A nanobody against a HicB family antitoxin

The starting design is a nanobody of 126 residues, modelled against a type II toxin-antitoxin system HicB family antitoxin from a Dehalococcoidia bacterium, or possibly one domain of it. All structures here are computed, and every verdict on binding comes from a prediction about the interface, not from a measurement.

Target: MKAYKLQFVMYDPSESTEPDKYMAEIPALPGCRVWGDSPEETMDILQDVAAGIIETHVERGYELPDEVKDALIASEKSNELVVAV

Starting design: DVQLVESGGGLVQAGGSLRVSCAASGRTGSIHAMGWFRQAPGKEREFVAAILLRSGRTYYADSVKGRFTISRDSAKNTVYLQMNSLKPEDTAVYYCAAEEDLYDFYYYSREEYDYWGQGTQVTVSS

Predicted starting complex, target first:
Amino acid sequence: MKAYKLQFVMYDPSESTEPDKYMAEIPALPGCRVWGDSPEETMDILQDVAAGIIETHVERGYELPDEVKDALIASEKSNELVVAV
Amino acid sequence: DVQLVESGGGLVQAGGSLRVSCAASGRTGSIHAMGWFRQAPGKEREFVAAILLRSGRTYYADSVKGRFTISRDSAKNTVYLQMNSLKPEDTAVYYCAAEEDLYDFYYYSREEYDYWGQGTQVTVSS
């Protein structure tokens, strides 16, 4: 099992590009930006979207950004929860 | 390309239940999210429900939360919308939508979805 430890940024609705929505992004993954109705929901979406983007890169043979490759957790026995803060 | 075909629409009494289905075909392996939208006469197409196919996480418009359930089959090629406790204001054409691209993802925006079905009419009589 592969896991990545990535930095994220969460924006309150006052700083979001969508009115009344939280916004979150992973700067190391250009275009990985999501919106939701609460911080908890927005983090759930971000995690799924980031995983999907990474999986698509791997499946299609696209090179991941260096920061993402460097974020790979090397352990093959990963029962760890990846938490981005 | 991806084709979406809705089925299961019809006429139902208020308080009743109906299940609509959306079958995806073609290059479905690239689909990351699917959803349902609806459009009543004279209104804009509005978000109803979405499911992220990787995780199975679901999201609902406030107007249907607790009454509607989106789900998927084990192959992730078909999604369903179970509509319970139907009201006349649920009358609309229901459209299935699918999204290939997760960049700048905004699950309840119709502009986010790349593929659309032709719609299935749901009519709720009083």

Residues are numbered sequentially along each chain, not by an antibody scheme. The binder sits across a target helix and a neighboring strand. On the helix, H32 of CDR1 meets G52 and T56, while L52, R54, S55, R57 and Y59 of CDR2 follow the largely acidic stretch from E41 to E55. In CDR3, residues 102 to 108 form backbone hydrogen bonds with the target's G31 and R33, cover its I45, V49, I53 and W35, and reach its E18, K21 and E41. Each trial makes its replacements in the running best and is compared with it.

Trial 1. When Y to S at position 106 is introduced, the predicted complex is far tighter. The CDR3 tyrosine lay against the target's E18 and W35. Serine leaves E18 and only grazes W35, against which the binder's Y108 now settles. Although R57 gives up its salt bridge to the target's D48, removing a bulky ring seems to let the loop fit better. This design becomes the running best.

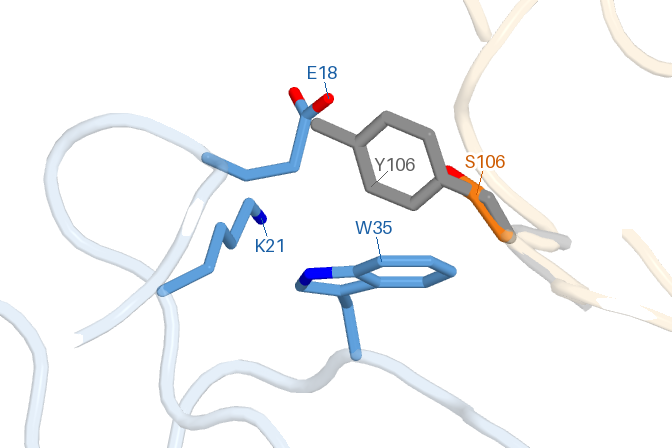
Y to S at position 106 beside target E18, K21 and W35, with the old side chain gray, the new one orange and target residues blue. Each close-up shows one of several predicted models, with close polar atoms joined by dashes; some don't hold up in repeat predictions, and the text doesn't count them.

Trial 2. With D to N at position 104, the binder is predicted to hold the target about as firmly. This CDR3 residue keeps its backbone hydrogen bond to the target's G31 and its contact with W35, while its salt bridge to R33 becomes a hydrogen bond. A neutral amide apparently serves as well as a carboxylate. The replacement is not kept.

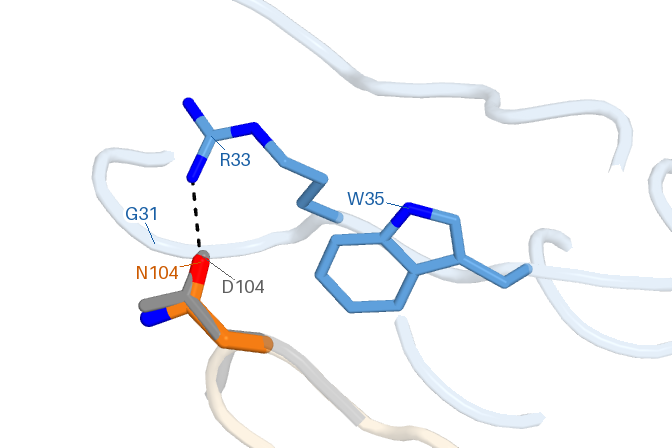
D to N at position 104, with target G31, R33 and W35.

Trial 3. For T to A at position 58, the predicted effect on binding is neutral. Although its CDR2 neighbors both touch the target, neither threonine nor alanine makes a lasting contact here. The running best is unchanged.

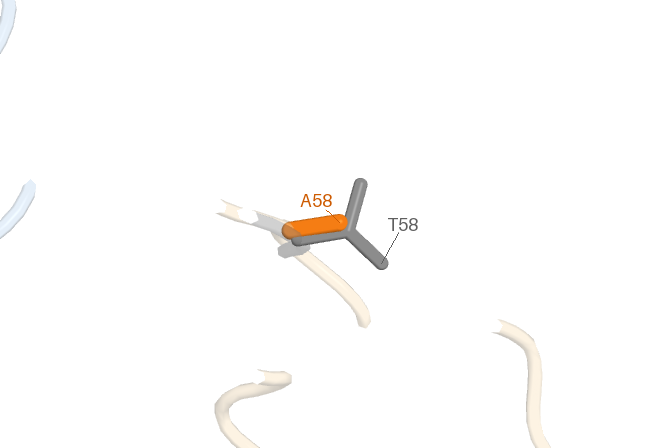
T to A at position 58, with no target residue near enough to draw.

Trial 4. When M to V at position 34 and D to N at position 104 are introduced together, the modelled complex is essentially no tighter or weaker. Residue 34, in CDR1, stays clear of the target in both forms, and N104 again offers the target's R33 a hydrogen bond in place of a salt bridge. Neither replacement is kept.

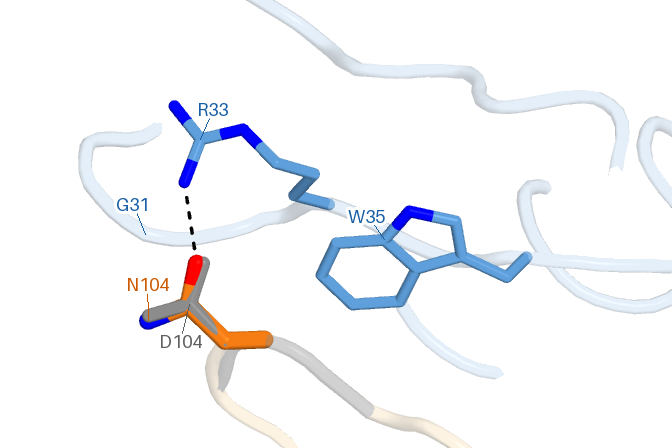
D to N at position 104, with target G31, R33 and W35.

Trial 5. With Y to D at position 103 and R to L at position 110, both in CDR3, the binder is expected to hold the target about as firmly. The tyrosine touched the target's G31 and I53, whereas the shorter aspartate reaches only G31. Residue 110 has no stable contact either way, and S106 rests more fully on the target's W35. The ring at 103 appears dispensable, at least in this pairing. The running best stays.

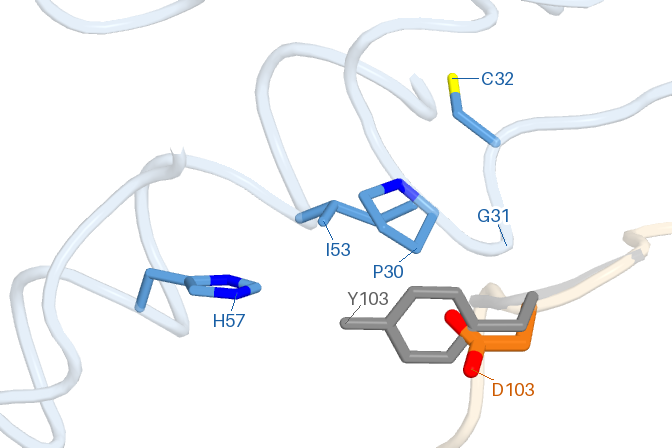
Y to D at position 103, near target G31, I53 and H57.

Trial 6. For D to N at position 104 with E to S at position 112, the predicted effect on binding is favorable. N104 behaves as before, and CDR3 residue 112 makes no lasting contact in either form. Elsewhere, the binder's H32, L52 and E100 gain contacts with the target's G52, I45 and R60 respectively, while L102 leaves G52 and I53, and R54 loses a salt bridge to D48. Since N104 alone was neutral, the gain probably needs S112, alone or in combination. Shedding negative charge may suit this acidic target, but the contacts do not establish a cause. Both replacements enter the running best.

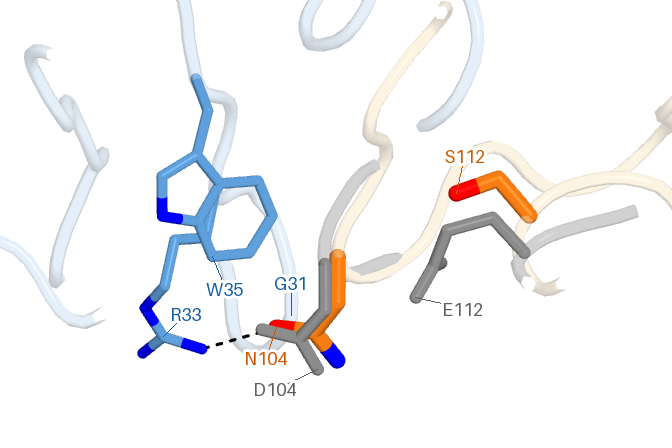
D to N at position 104 and E to S at position 112, with target G31, R33 and W35.

Trial 7. When L to F at position 52 is introduced, the predicted complex is tighter. The CDR2 leucine lay on the target's I45 and D48, and phenylalanine keeps both while extending to V49. The larger nonpolar side chain plausibly covers this patch of helix more completely. The binder's H32 and R57 also gain hydrogen bonds to the helix backbone, although E100 and D101 lose salt bridges to the target's R60. F52 is carried forward.

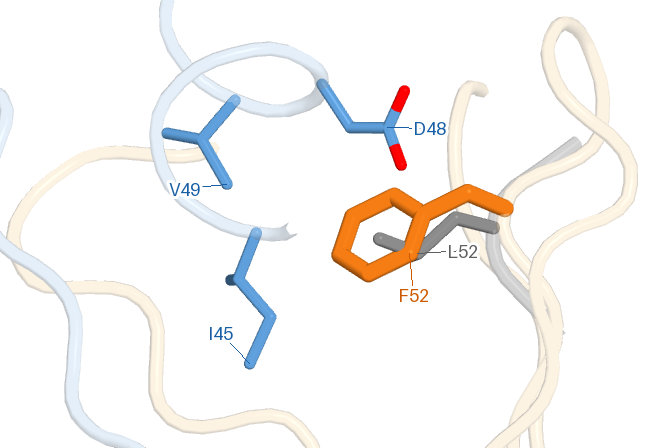
L to F at position 52, with target I45, D48 and V49.

Trial 8. With Y to M at position 107, the binder is predicted to hold the target less firmly. The CDR3 tyrosine both rested on the target's I45 and hydrogen-bonded to E41, and methionine can only do the former. The binder's Y108 takes up a bond to E41 but leaves W35, and L102 slips from G52 and I53. A side chain with both a ring and a hydroxyl seems better suited to this mixed surface. Y107 stays.

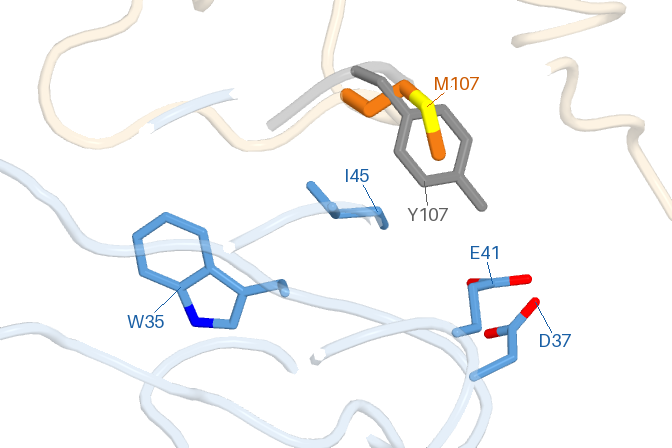
Y to M at position 107, with target W35, D37, E41 and I45.

Trial 9. For E to A at position 111, the predicted effect on binding is neutral. Neither side chain at this CDR3 position engages the target. The result also suggests that removing a negative charge does not automatically help. The replacement is dropped.

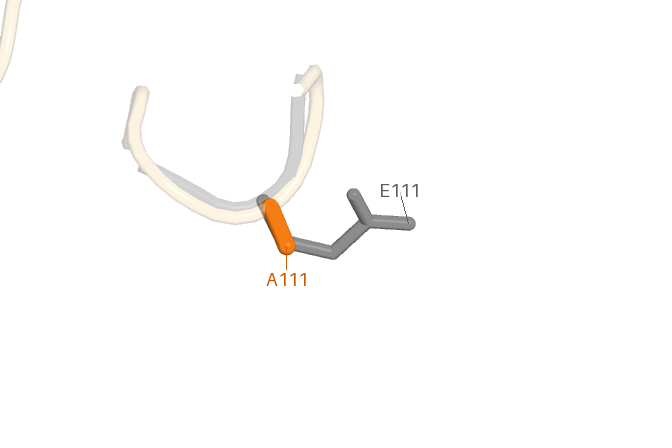
E to A at position 111, with no target residue near enough to draw.

Trial 10. When S to H at position 55 is introduced, the modelled complex is weaker. Like serine, the histidine in CDR2 hydrogen-bonds to the target's D48. However, R57 loses its salt bridge to the target's D44 and L102 loses contact with G52 and I53, while H32 and E100 gain contacts farther along the helix. The larger donor may keep its bond only by shifting the binder. S55 stays.

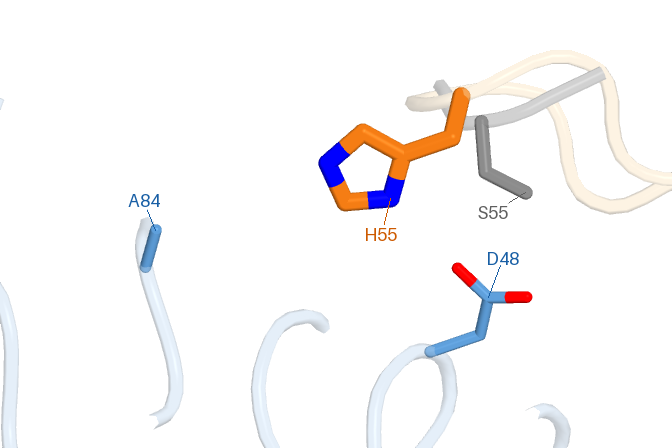
S to H at position 55, with target D48 and A84.

Trial 11. With R to H at position 54, the binder is expected to hold the target about as firmly. The CDR2 arginine formed a salt bridge with the target's E55, which histidine hardly reaches, and the binder's H32 loses its bond to the backbone of G52. These interactions seem to add little, as is common for polar contacts that compete with water. The running best is unchanged.

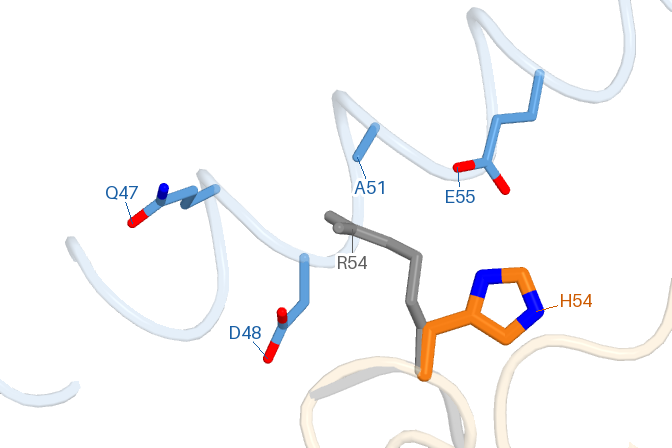
R to H at position 54, near target D48, A51 and E55.

Trial 12. For F to W at position 105 with Y to Q at position 108, the predicted effect on binding is unfavorable. In CDR3, tryptophan preserves the backbone hydrogen bond to the target's R33 and the contact with V49. Glutamine hydrogen-bonds to the target's K21 but gives up the tyrosine's packing against K21 and W35. Lost aromatic contact and crowding by the larger ring at 105 are both possible causes, and this trial cannot separate them. Neither replacement is kept.

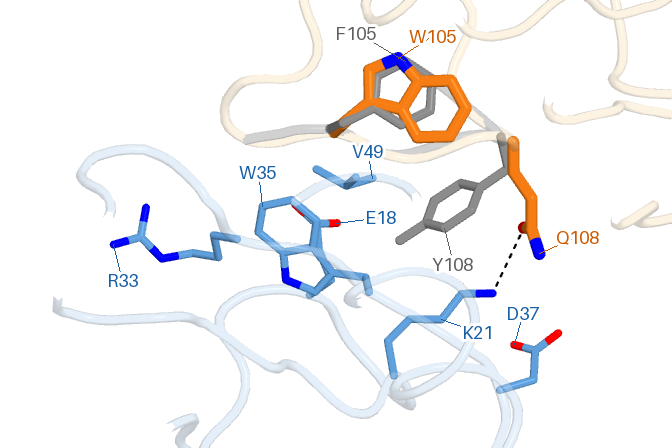
F to W at position 105 and Y to Q at position 108, with target K21, R33, W35 and V49.

Trial 13. When F to L at position 52 and S to E at position 106 are introduced, the predicted complex is far weaker. Leucine gives up the target's V49, undoing the replacement of trial 7. Glutamate still touches W35 but brings its negative charge against the target's E18. Both probably contribute, one through poorer packing and the other through repulsion. F52 and S106 stay.

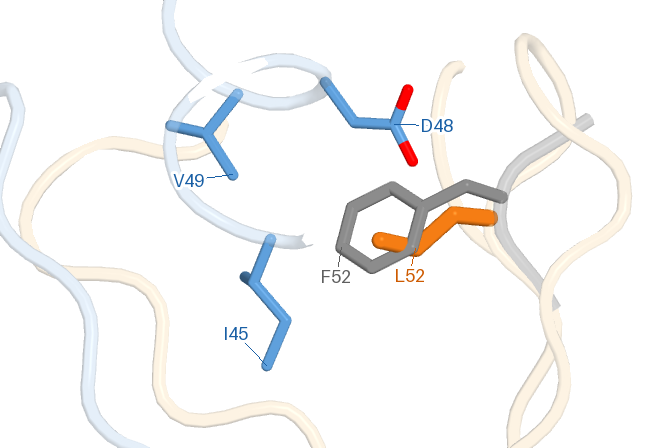
F to L at position 52, with target I45, D48 and V49.

Trial 14. With S to Y at position 30 and Y to F at position 107, the binder is predicted to hold the target far less firmly. In CDR1, serine only brushed the target's T56, E59 and R60, whereas tyrosine lies against R60. F107 touches the target's E41 and I45 but has no hydroxyl to bond with E41. Losing that bond also accompanied the decline in trial 8, which makes it a likely cause, though the pair alone cannot prove it. Both replacements are dropped.

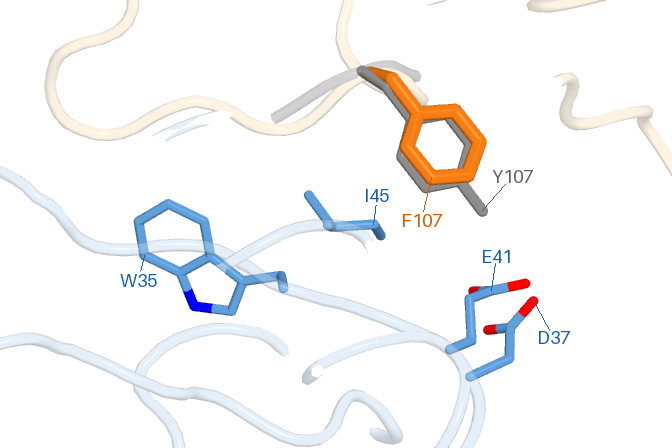
Y to F at position 107, with target W35, D37, E41 and I45.

Trial 15. For F to Y at position 52, the predicted effect on binding is strongly unfavorable. Tyrosine touches the same target residues, I45, D48 and V49, but its hydroxyl gains no hydrogen bond to them. Meanwhile the binder's L102 leaves G52 and I53, and N104 leaves W35. The hydroxyl probably crowds a snug site, or is buried there without a partner, and new salt bridges to the target's R60 do not compensate. F52 stays.

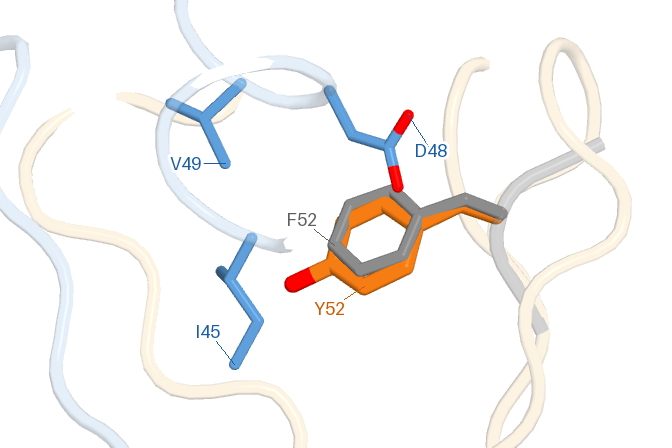
F to Y at position 52, with target I45, D48 and V49.

Trial 16. When H to Y at position 32 is introduced, the modelled complex is about as tight as before. The CDR1 histidine lay on the target's G52 and hydrogen-bonded to its backbone. Tyrosine loses the bond, but still covers G52 and adds E55. Glycine leaves a flat spot on a helix, and either ring seems able to occupy it. The replacement is not kept.

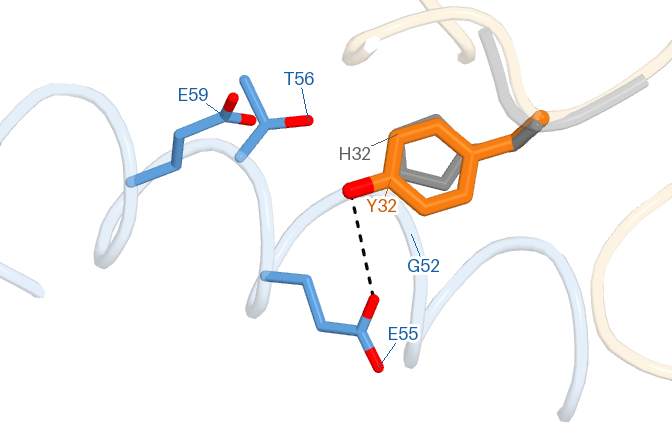
H to Y at position 32, with target G52, E55, T56 and E59.

Trial 17. With S to L at position 30, the binder is expected to hold the target about as firmly. Leucine makes fuller contact with the target's T56, E59 and R60, which serine only skimmed. These residues are polar, so a hydrophobic side chain probably gains little by covering them. The running best stays.

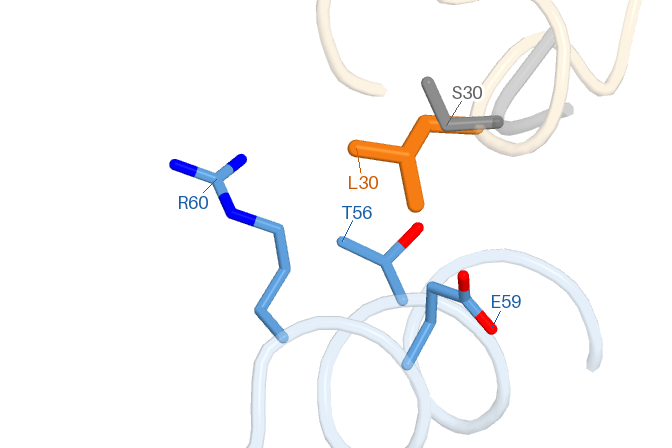
S to L at position 30, with target T56, E59 and R60.

Trial 18. For S to Y at position 30 alone, the predicted effect on binding is neutral. The ring rests on the target's E59 and R60, and added contact here again brings no clear benefit. Because Y30 is tolerated by itself, the large loss in trial 14 points to the missing hydroxyl at 107. S30 stays.

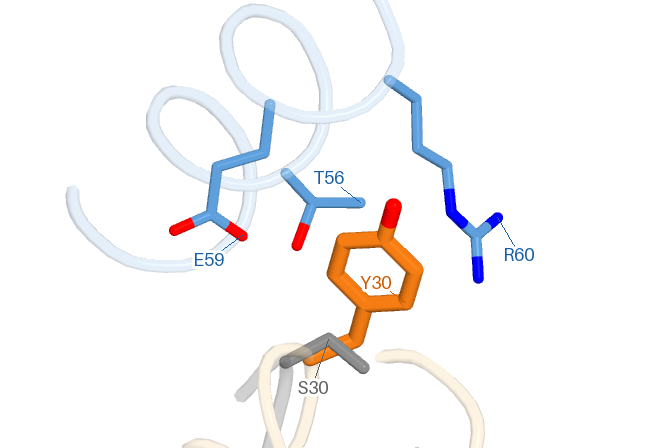
S to Y at position 30, with target T56, E59 and R60.

Trial 19. When H to G at position 32 and L to I at position 102 are introduced, the predicted complex is far weaker. Glycine abandons the histidine's packing and hydrogen bond at the target's G52. In CDR3, isoleucine touches V49, G52 and I53 as leucine did. The missing ring is the more visible loss, but isoleucine branches closer to the backbone and may also fit less well, so neither can take the blame alone. Both replacements are dropped.

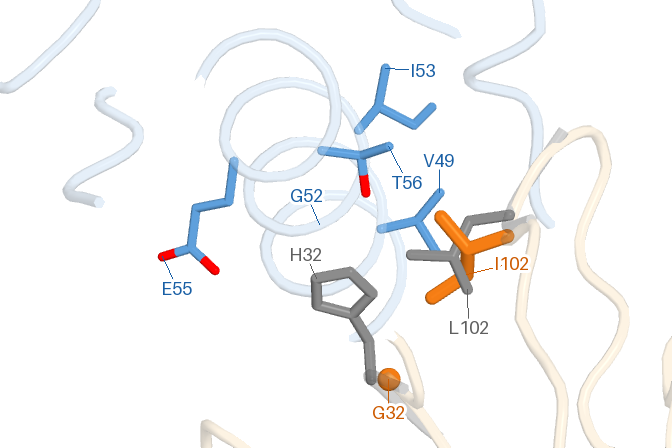
H to G at position 32 and L to I at position 102, with target V49, G52, I53 and T56.

The overall best is the design from trial 7. It carries L to F at position 52, D to N at position 104, Y to S at position 106 and E to S at position 112. Its interface is modelled with confidence, and it is predicted to bind far more tightly than the start.

Final design: DVQLVESGGGLVQAGGSLRVSCAASGRTGSIHAMGWFRQAPGKEREFVAAIFLRSGRTYYADSVKGRFTISRDSAKNTVYLQMNSLKPEDTAVYYCAAEEDLYNFSYYSRESYDYWGQGTQVTVSS

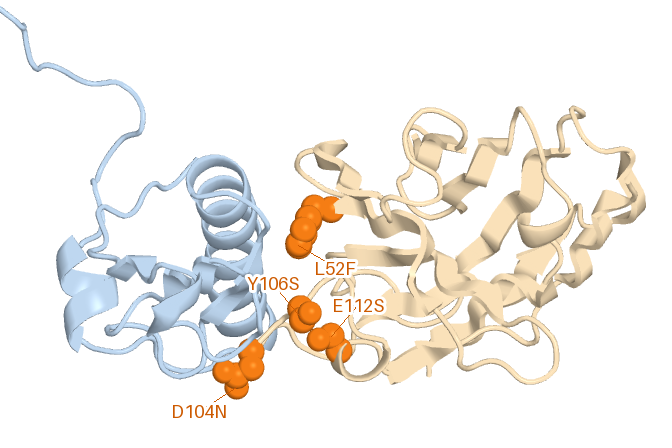
The whole final complex, with the target pale blue, the binder pale orange and the side chains that differ from the start as orange spheres.

The predictions favor a binder that covers the target's nonpolar I45, V49 and I53 while satisfying the acids beside them. At binder position 52 they favor phenylalanine, which reaches V49 without a hydroxyl. At 107 they favor tyrosine, whose hydroxyl meets the target's E41. Position 106 does best with small, uncharged serine near the target's E18, and position 55 with serine beside D48. The best design also keeps a ring at 32 over the target's G52, R57 against D44 and D48, and the backbone bonds from 104 and 105 to G31 and R33. L102, F105 and Y108 are worth retaining, although each was replaced only as part of a pair. N104 and S112 are favored together, for reasons that remain uncertain.

The replacements to avoid, on these predictions, are tyrosine at 52, histidine at 55, a side chain without the hydroxyl at 107, and a bulky or acidic residue at 106. Stripping the ring from 32 is also suspect. The replacements tried at 30, 54, 58 and 111 make little difference on their own. Salt bridges to the target's R60 are a poor guide, since they appear in many designs predicted to bind more weakly.